# Fitting a nanobody to a plant DUF642 domain

How does a binder grip a surface made largely of β-strands and greasy side chains? Nonpolar groups can shed water by nestling together, but their shapes must match, and any polar group buried along the way needs a hydrogen-bond partner. That is the problem posed by this site on a DUF642 domain-containing protein from a flowering plant.

Target sequence: MFFAVAHSVHALRLGNEASISQYVPVKNGSLYSLTFGSSRTCAQDEVLRAPHFGDLPLQTLYSSDGGDTYAWAFRATSNVAKVIFHNIGIHEDPACGPLLDVVAIKELYPPLPTRVKR

The binder is a nanobody, with three binding loops (CDR1, CDR2 and CDR3) on a supporting framework.

Starting sequence: QVQLVETGGGLVQAGGSLRLSCVASGGTFIILYAGWFRQAPGKERDFVAGIHWGVDRTYYQDSVKGRFTISRDNAKNTVYLQMNSLKPEDTAVYYCKANIVNIDNVDDQRPVWGRGTLVTVSS

Structure prediction before any mutation:
């Protein structure tokens, strides 16, 4: 289990061609954000295939402050969202690969339109 | 069209404090993340501080850590930058940036910039 709605996911490094996925229950038609942290573990190009971002080149090397944080909003089209992260790379050092951190899906509650009185 | 408007800039002596505000308005939207950038004369626009709505994390340029604090008020669609222990090197135009989600077209997620507010720190 690589993420939890309660924000208790530990950092996970994806080795060569590794994937992690989970089905997350969602409300059909509701608005959600996907957020995650990610960083490189080595001084070379590392690319994370991430939901809605495609093939995401990672700029920041891992540190105690983590990496960069990414966020994307989506509207659920069913009662489940499949969340997949994949390291598409084959690194010479098998200990290299993207770190994935703080994966969260949260429901968003947009404000009411300003012209509505009730 | 969502607009961002910064206020709170001005002239202050070194060691002083200012609080910048950035108000987002115009339509029905959600903010995913927001931040402050600054541009000193003759320099490129540099990141200062950022805040992500989803994970409640804040980020700071090393030169402002411990002096500046970014915060938000979701009810007011406002992002703040509290600037303490100001130095002449902090003199710049400060810009607010936010990634805005149009709830009528969620695929249209792009950054919006404010017009900036001038901060001048005298020695």
């Amino acid at each position: 289990m690589f993420f939890a709605v309660a924000h208790s996911v530990h950092a996970l490094r994806l080795g060569n061609e590794a994937s992690i996925s989970q089905y997350v229950p969602v409300k059909n038609g509701s608005l959600y954000s996907l957020t995650f942290g990610s960083s490189r573990t080595c001084a070379q190009d590392e690319v994370l295939r991430a939901p809605h971002f495609g093939d995401l080149p990672l700029q920041t090397l891992y540190s105690s402050d983590g990496g960069d944080t990414y966020a994307w909003a989506f509207r659920a089209t069913s009662n489940v969202a499949k969340v997949i992260f994949h390291n598409i790379g084959i690194h010479e050092d098998p200990a290299c690969g993207p770190l994935l951190d703080v994966v969260a899906i949260k429901e968003l509650y947009p404000p009411l339109p300003t012209r509505v009185k009730r | 069209q969502v607009q961002l408007v910064e206020t709170g800039g001005g002239l202050v002596q070194a060691g002083g404090s200012l609080r910048l505000s950035c108000v987002a308005s115009g339509g029905t939207f959600i903010i995913l993340y927001a931040g402050w950038f600054r541009q000193a004369p003759g320099k490129e626009r540099d990141f200062v501080a950022g805040i992500h709505w989803g994970v409640d994390r804040t980020y700071y340029q090393d030169s402002v850590k411990g002096r500046f604090t970014i915060s938000r008020d979701n009810a007011k669609n406002t992002v703040y930058l509290q600037m303490n222990s100001l130095k002449p090197e902090d003199t710049a135009v400060y810009y607010c940036k936010a990634n805005i989600v149009n709830i009528d077209n969620v695929d249209d997620q792009r950054p919006v910039w404010g017009r900036g507010t001038l901060v001048t720190v005298s020695s």

Residues are numbered sequentially along each chain, not by an antibody scheme. All structures and binding outcomes here come from computation, and none has been measured. Every mutation is in the binder, and each mutant is built on and compared with the running best, initially the starting design.

## L32H and Y59W

Does the L32H, Y59W mutant weaken or strengthen the binder's association with the target?

Result: It is predicted to weaken it. Leu32 in CDR1 rests against target Ala71, Trp72 and Ala73, and Tyr59 in CDR2 against target Thr69. The mutant cannot be placed confidently on the target. A polar histidine may suit the greasy patch poorly, though the bulkier tryptophan could also be responsible. The starting design stays.

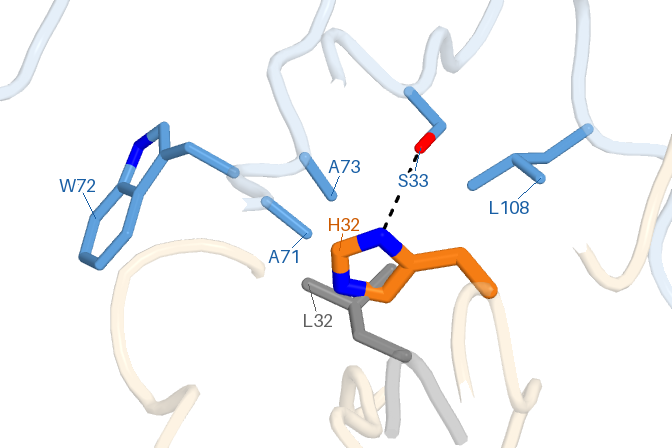
L32H beside target Ala71, Trp72 and Ala73, with the old side chain gray, the new one orange and target residues blue. Throughout, dashed lines are the polar contacts of just the one model drawn; only those that persist from model to model count as bonds in the text.

## N99Q and P111F

Do N99Q and P111F hurt binding?

Result: No, they are predicted to help. In CDR3, Asn99 has no lasting contact, whereas Gln99 hydrogen-bonds to the backbone of target Ala71, plausibly because its amide reaches one carbon farther. Neither proline nor phenylalanine at 111 engages the target steadily here, and binder Lys65 loses its salt bridge to target Asp65. The credit cannot be divided, and both mutations enter the running best.

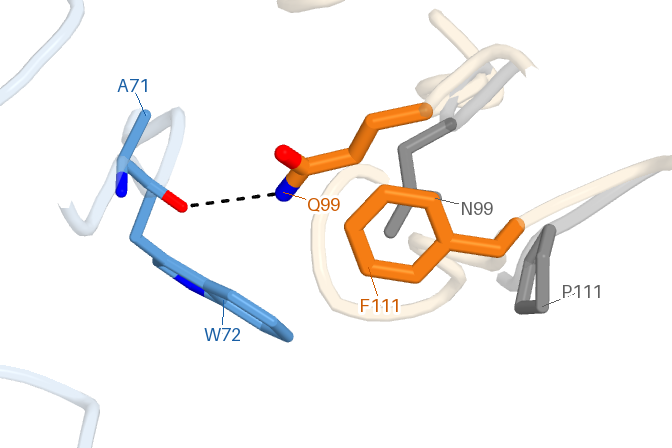
N99Q and P111F, shown with target Ala71 and Trp72.

## L32F and Y59T

How do L32F and Y59T affect predicted binding?

Result: Negatively, and by a wide margin. Leu32 lies against target Ser33 and Ala71 through Ala73, and Tyr59 against target Thr69; the mutant has no reliable placement. Phenylalanine is greasy too, so the trouble could be fitting a flat ring into leucine's space, although shortening residue 59 may contribute. Neither is kept.

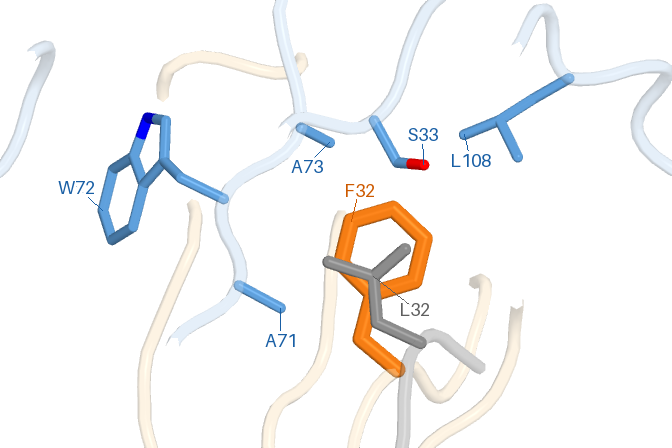
L32F amid target Ser33, Ala71, Trp72, Ala73 and Leu108.

## I30H and D107E

Do I30H and D107E loosen or tighten the association?

Result: Neither, in the prediction. Ile30 in CDR1 touches target Leu31, Leu108 and Pro110, while His30 retains only Leu108. CDR3 residue 107 merely grazes target Trp72 with either acid. The lost packing costs surprisingly little, which the contacts do not explain. The running best stands.

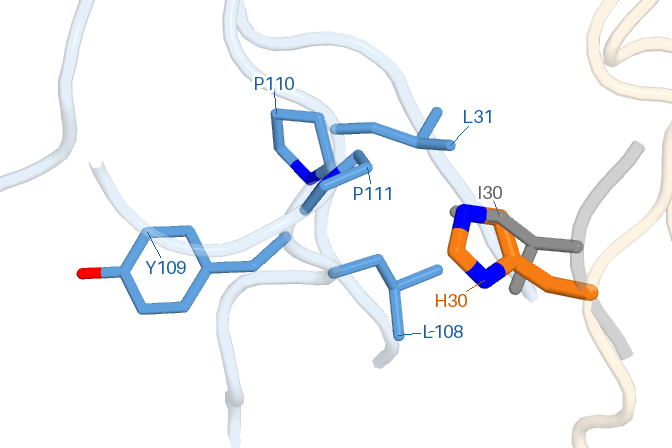
I30H near target Leu31, Leu108 and Pro110.

## Y33L

Does Y33L hurt binding?

Result: No, the model says it helps. Tyr33 in CDR1 holds no consistent contact, but Leu33 settles against target Thr69 and Ala71. Binder His52 also gains packing with target Thr35, and binder Ile103 with target Pro111. A compact, branched side chain probably lets the surfaces close more snugly. This gain belongs to a single mutation, and Leu33 is carried forward.

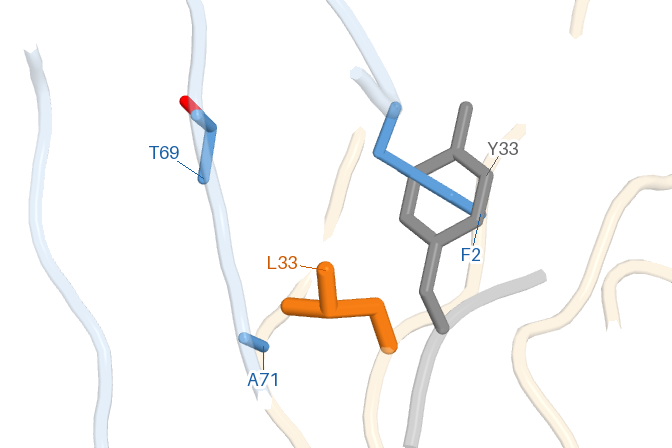
Y33L with target Phe2, Thr69 and Ala71.

## A98W and Q109V

What is the predicted effect of A98W and Q109V?

Result: Negative, strongly so. Gln109 in CDR3 lies on target Trp72 and Ala73 and hydrogen-bonds to the Ala73 backbone. Valine has no amide to make that bond and keeps only Trp72, while binder Val106 loses target Leu31 and Ala73. Trp98 just brushes target Phe2, where alanine had no steady partner. Losing a polar anchor is a likely cause, though the tryptophan's bulk may matter. Both are dropped.

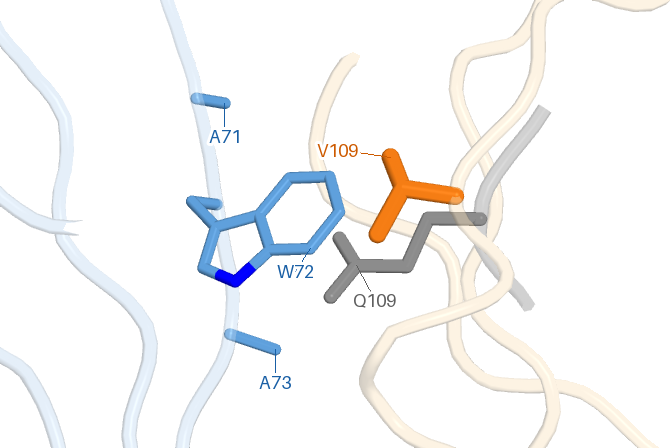
Q109V next to target Ala71, Trp72 and Ala73.

## A34S

Does A34S weaken or strengthen the association?

Result: It is predicted to do neither. This CDR1 position makes no sustained contact as alanine or serine, so the added hydroxyl apparently has nothing on the target to bond with. Ala34 stays.

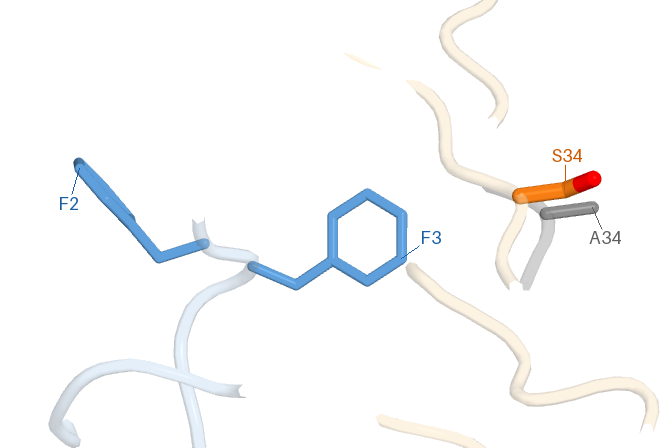
A34S, with target Phe2 and Phe3.

## G50V and Y59R

Do G50V and Y59R hurt binding?

Result: No, computed binding is essentially unchanged. In the running best, neither Gly50 nor Tyr59 of CDR2 contacts the target steadily. Val50 skims target Thr69, and Arg59 reaches target Asp65 and hydrogen-bonds to the backbone of target Gly67. Exposed polar contacts compete with water, which may explain why these bring no net gain. Neither mutation is adopted.

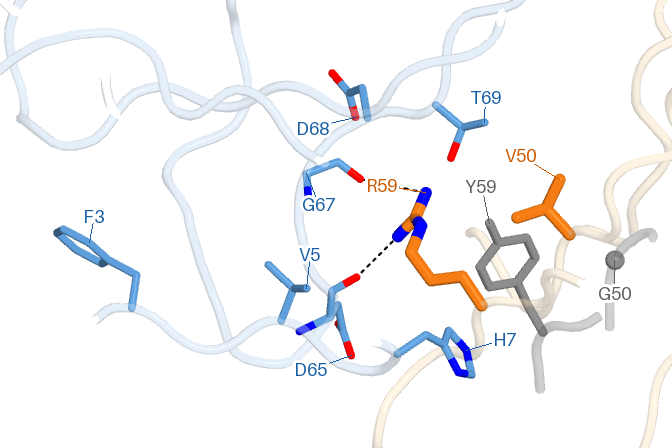
Y59R and G50V near target Asp65, Gly67 and Thr69.

## V55Y and D107Q

What is the effect of V55Y and D107Q?

Result: Neutral, as modelled. Val55 in CDR2 leans on target Lys106, and tyrosine extends that contact to target Ala104. Gln107 grazes target Trp72 just as aspartate does, suggesting that the charge there matters little. The extra surface yields no clear benefit, so the running best is unchanged.

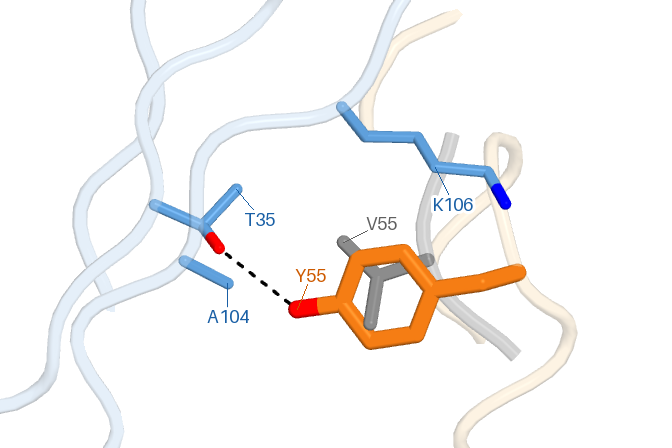
V55Y beside target Thr35, Ala104 and Lys106.

## G27V

Does G27V strengthen or weaken the association?

Result: Neither, by the prediction. Glycine and valine alike lack a steady target contact at this CDR1 position. Valine restricts a backbone more than glycine does, but the loop seems to tolerate it. Gly27 remains.

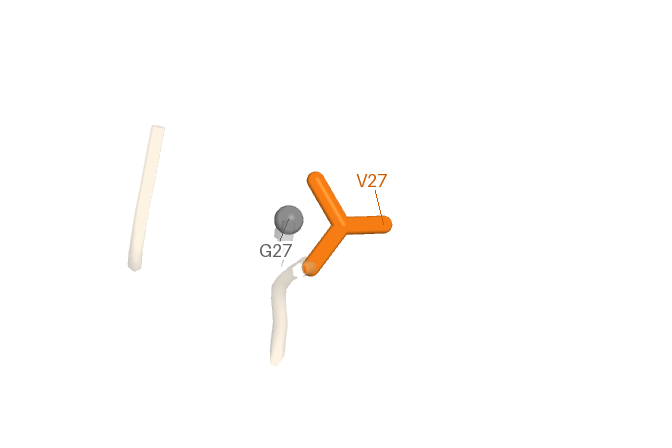
G27V, with no target residue close enough to be drawn.

## K97W and Q109I

Do K97W and Q109I hurt binding?

Result: Yes, they are predicted to hurt it badly. Lys97, at the base of CDR3, has no stable partner on the target, while Gln109 supplies packing on target Trp72 and Ala73 and its backbone hydrogen bond. The model finds no convincing complex for the mutant. Isoleucine, like valine, cannot replace the amide, which strengthens the case for Gln109 without clearing Trp97. Both are discarded.

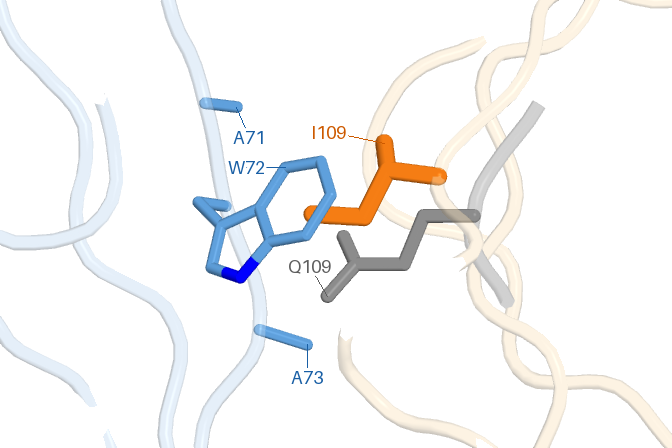
Q109I by target Ala71, Trp72 and Ala73, with the mutant laid onto the earlier design's pose.

## G35D and F111N

What do G35D and F111N do to predicted binding?

Result: Harm. Neither CDR1 position 35 nor CDR3 position 111 contacts the target steadily, before or after, so the contacts offer no explanation. A charge in place of glycine, or the loss of an aromatic ring, might unsettle the binder's own packing. Gly35 and Phe111 stay.

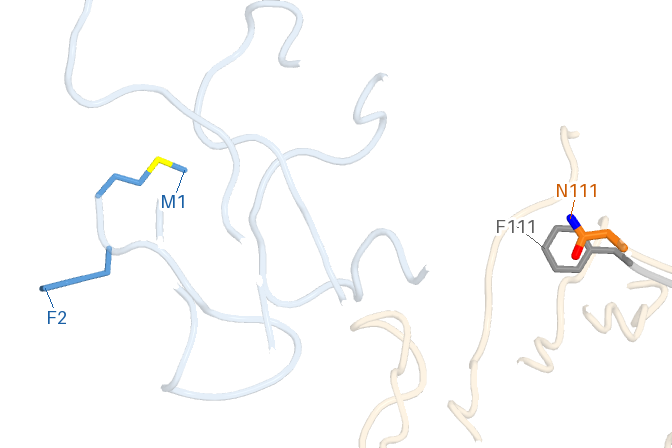
F111N with target Met1 and Phe2.

## L32R and L33I

Do L32R and L33I weaken or strengthen the association?

Result: They weaken it greatly in the model. Between them, the two leucines cover target Thr69 and Ala71 through Ala73, and the mutant yields no trustworthy binding arrangement. Arginine would bring a charge onto a nonpolar patch, while isoleucine moves the branch closer to the backbone. Every replacement of Leu32 so far accompanies a loss, though always alongside another mutation. Both leucines stay.

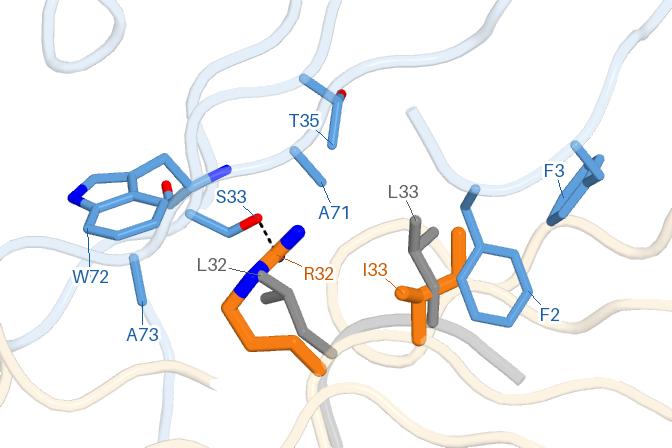
L32R and L33I near target Phe2, Ala71, Trp72 and Ala73.

## V101R and D107A

Do V101R and D107A hurt binding?

Result: Yes, predicted binding suffers severely. Val101 in CDR3 sits on target Ala73, and Asp107 only glances off target Trp72; the mutant's position on the target is uncertain. Since glutamate and glutamine appear tolerated at 107, suspicion falls on a long, charged arginine in valine's small space, although alanine is not tested alone. Neither is retained.

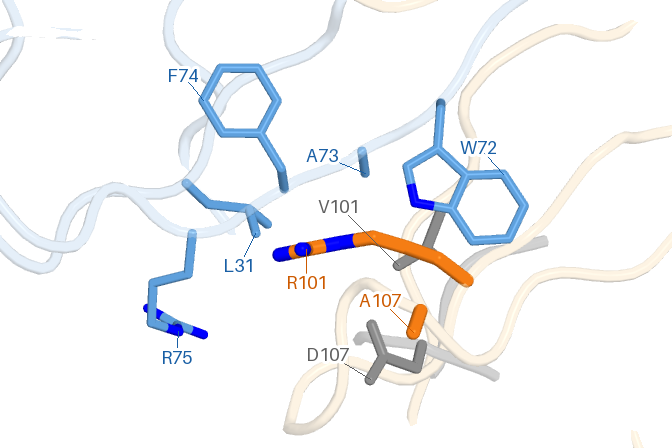
D107A and V101R near target Trp72, Ala73 and Arg75, with the mutant laid onto the earlier design's pose.

## Y59M and Q99L

What is the effect of Y59M and Q99L?

Result: Negative, according to the model. Met59 picks up target Phe3, Val5, Ala6 and Thr69, where tyrosine has no steady contact. Leu99 still touches target Ala71 but cannot make glutamine's hydrogen bond to its backbone. That bond may be worth more than the added packing. Tyr59 and Gln99 remain.

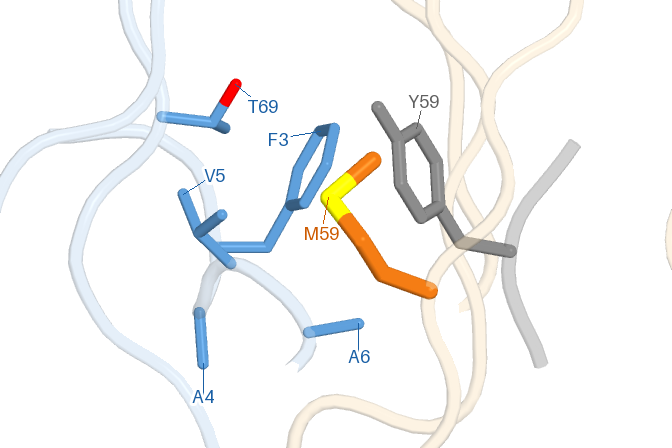
Y59M beside target Phe3, Val5, Ala6 and Thr69.

## A98F and I103V

Do A98F and I103V loosen or tighten the association?

Result: They are predicted to tighten it. The direct changes in CDR3 are modest: Phe98 brushes target Phe2, where alanine had no steady contact, and Val103 keeps target Pro110 but gives up Pro111. Elsewhere, binder Thr28 gains target Pro111, binder Leu32 gains target Leu108, and framework Phe37 gains target Phe3. The pair may help the whole binder seat better. Both join the running best.

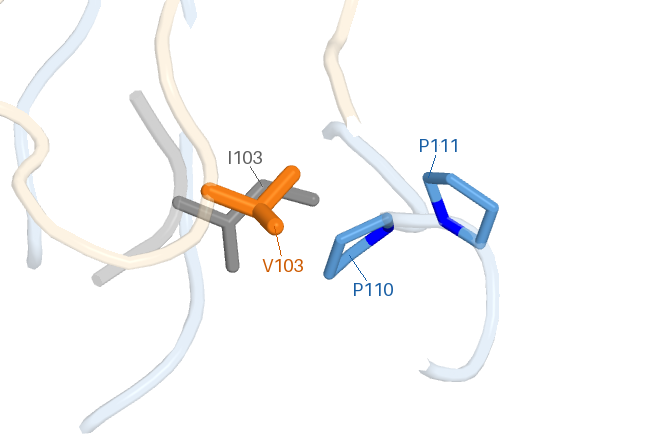
I103V next to target Pro110 and Pro111.

## F29W and F111W

Do F29W and F111W hurt binding?

Result: Yes, in the prediction they do. Phe111 now lies against target Met1 and Phe2, and Phe29 in CDR1 skims target Pro111; neither tryptophan holds a contact. The binder shifts, so its Leu33 leaves target Phe2 and its framework Phe37 and Phe47 leave target Phe3. Its Leu33 and Tyr59 meet target Thr69 instead, and the Lys65 salt bridge to target Asp65 returns. The larger rings may disrupt the fit against the target's first residues. Both phenylalanines stay.

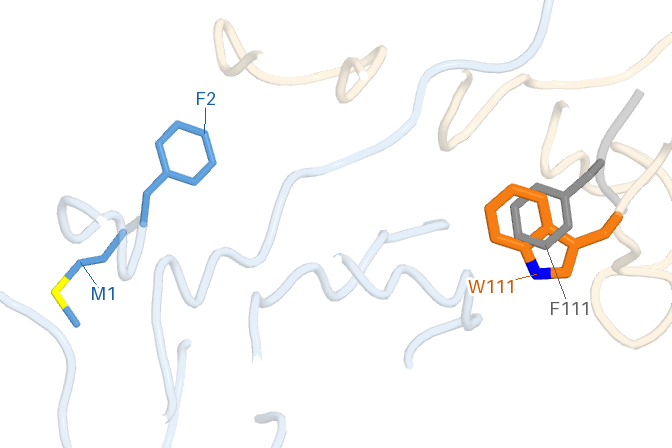
F111W with target Met1 and Phe2.

## H52N and I100T

What is the predicted effect of H52N and I100T?

Result: Positive. His52 in CDR2 simply rests against target Thr35, whereas Asn52 hydrogen-bonds to it, an amide being a natural partner for threonine. CDR3 position 100 has no steady contact as isoleucine or threonine. The new bond is the visible explanation, but a contribution from Thr100 cannot be excluded. Both are kept.

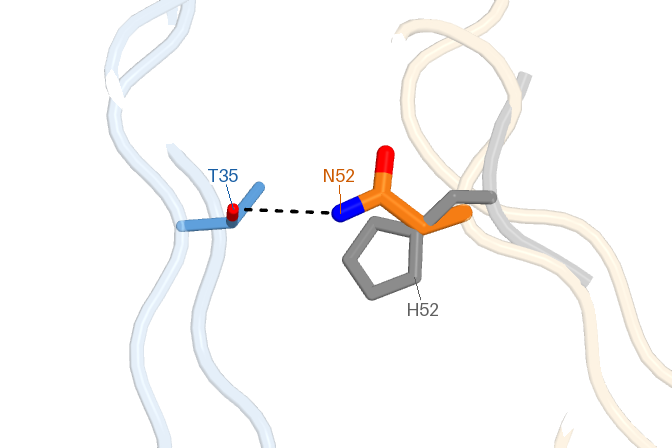
H52N beside target Thr35.

## The resulting design

The best design overall carries Y33L, H52N, A98F, N99Q, I100T, I103V and P111F. Its interface is modelled with confidence, and it is predicted to bind far better than the start.

Final sequence: QVQLVETGGGLVQAGGSLRLSCVASGGTFIILLAGWFRQAPGKERDFVAGINWGVDRTYYQDSVKGRFTISRDNAKNTVYLQMNSLKPEDTAVYYCKFQTVNVDNVDDQRFVWGRGTLVTVSS

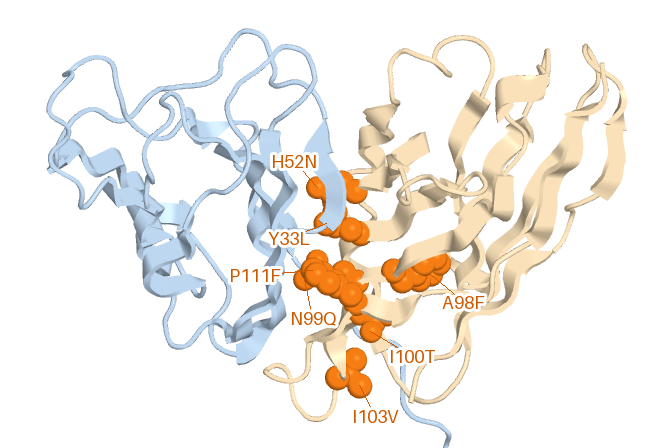
The whole final complex, with the target pale blue, the binder pale orange and side chains that differ from the start as orange spheres.

## What this target wants

The predictions favor compact nonpolar side chains over the target strand from Ala71 to Ala73, supplied by binder Leu32, Leu33, Val101 and Val106. They also favor amides that reach polar partners: binder Gln99 and Gln109 for the backbone of target Ala71 and Ala73, and binder Asn52 for target Thr35.

Greasy patches flank this core. Binder Phe111 covers target Met1 and Phe2, while binder Lys97 lies along Phe2 and hydrogen-bonds to its backbone. Binder Phe47 and Tyr59 meet target Phe3 and Val5. On the other flank, binder Thr28, Ile30 and Val103 share target Leu108, Pro110 and Pro111.

The predictions argue against rings or arginine at binder position 32, arginine at 101, aliphatic replacements for Gln99 or Gln109, and enlarging Phe29 and Phe111 to tryptophan. These warnings all come from paired mutations, so individual blame remains an inference. Changes tried at 27, 30, 34, 50 and 55 make little predicted difference. On this surface, the model seems to reward close fit and well-placed hydrogen bonds more than added bulk.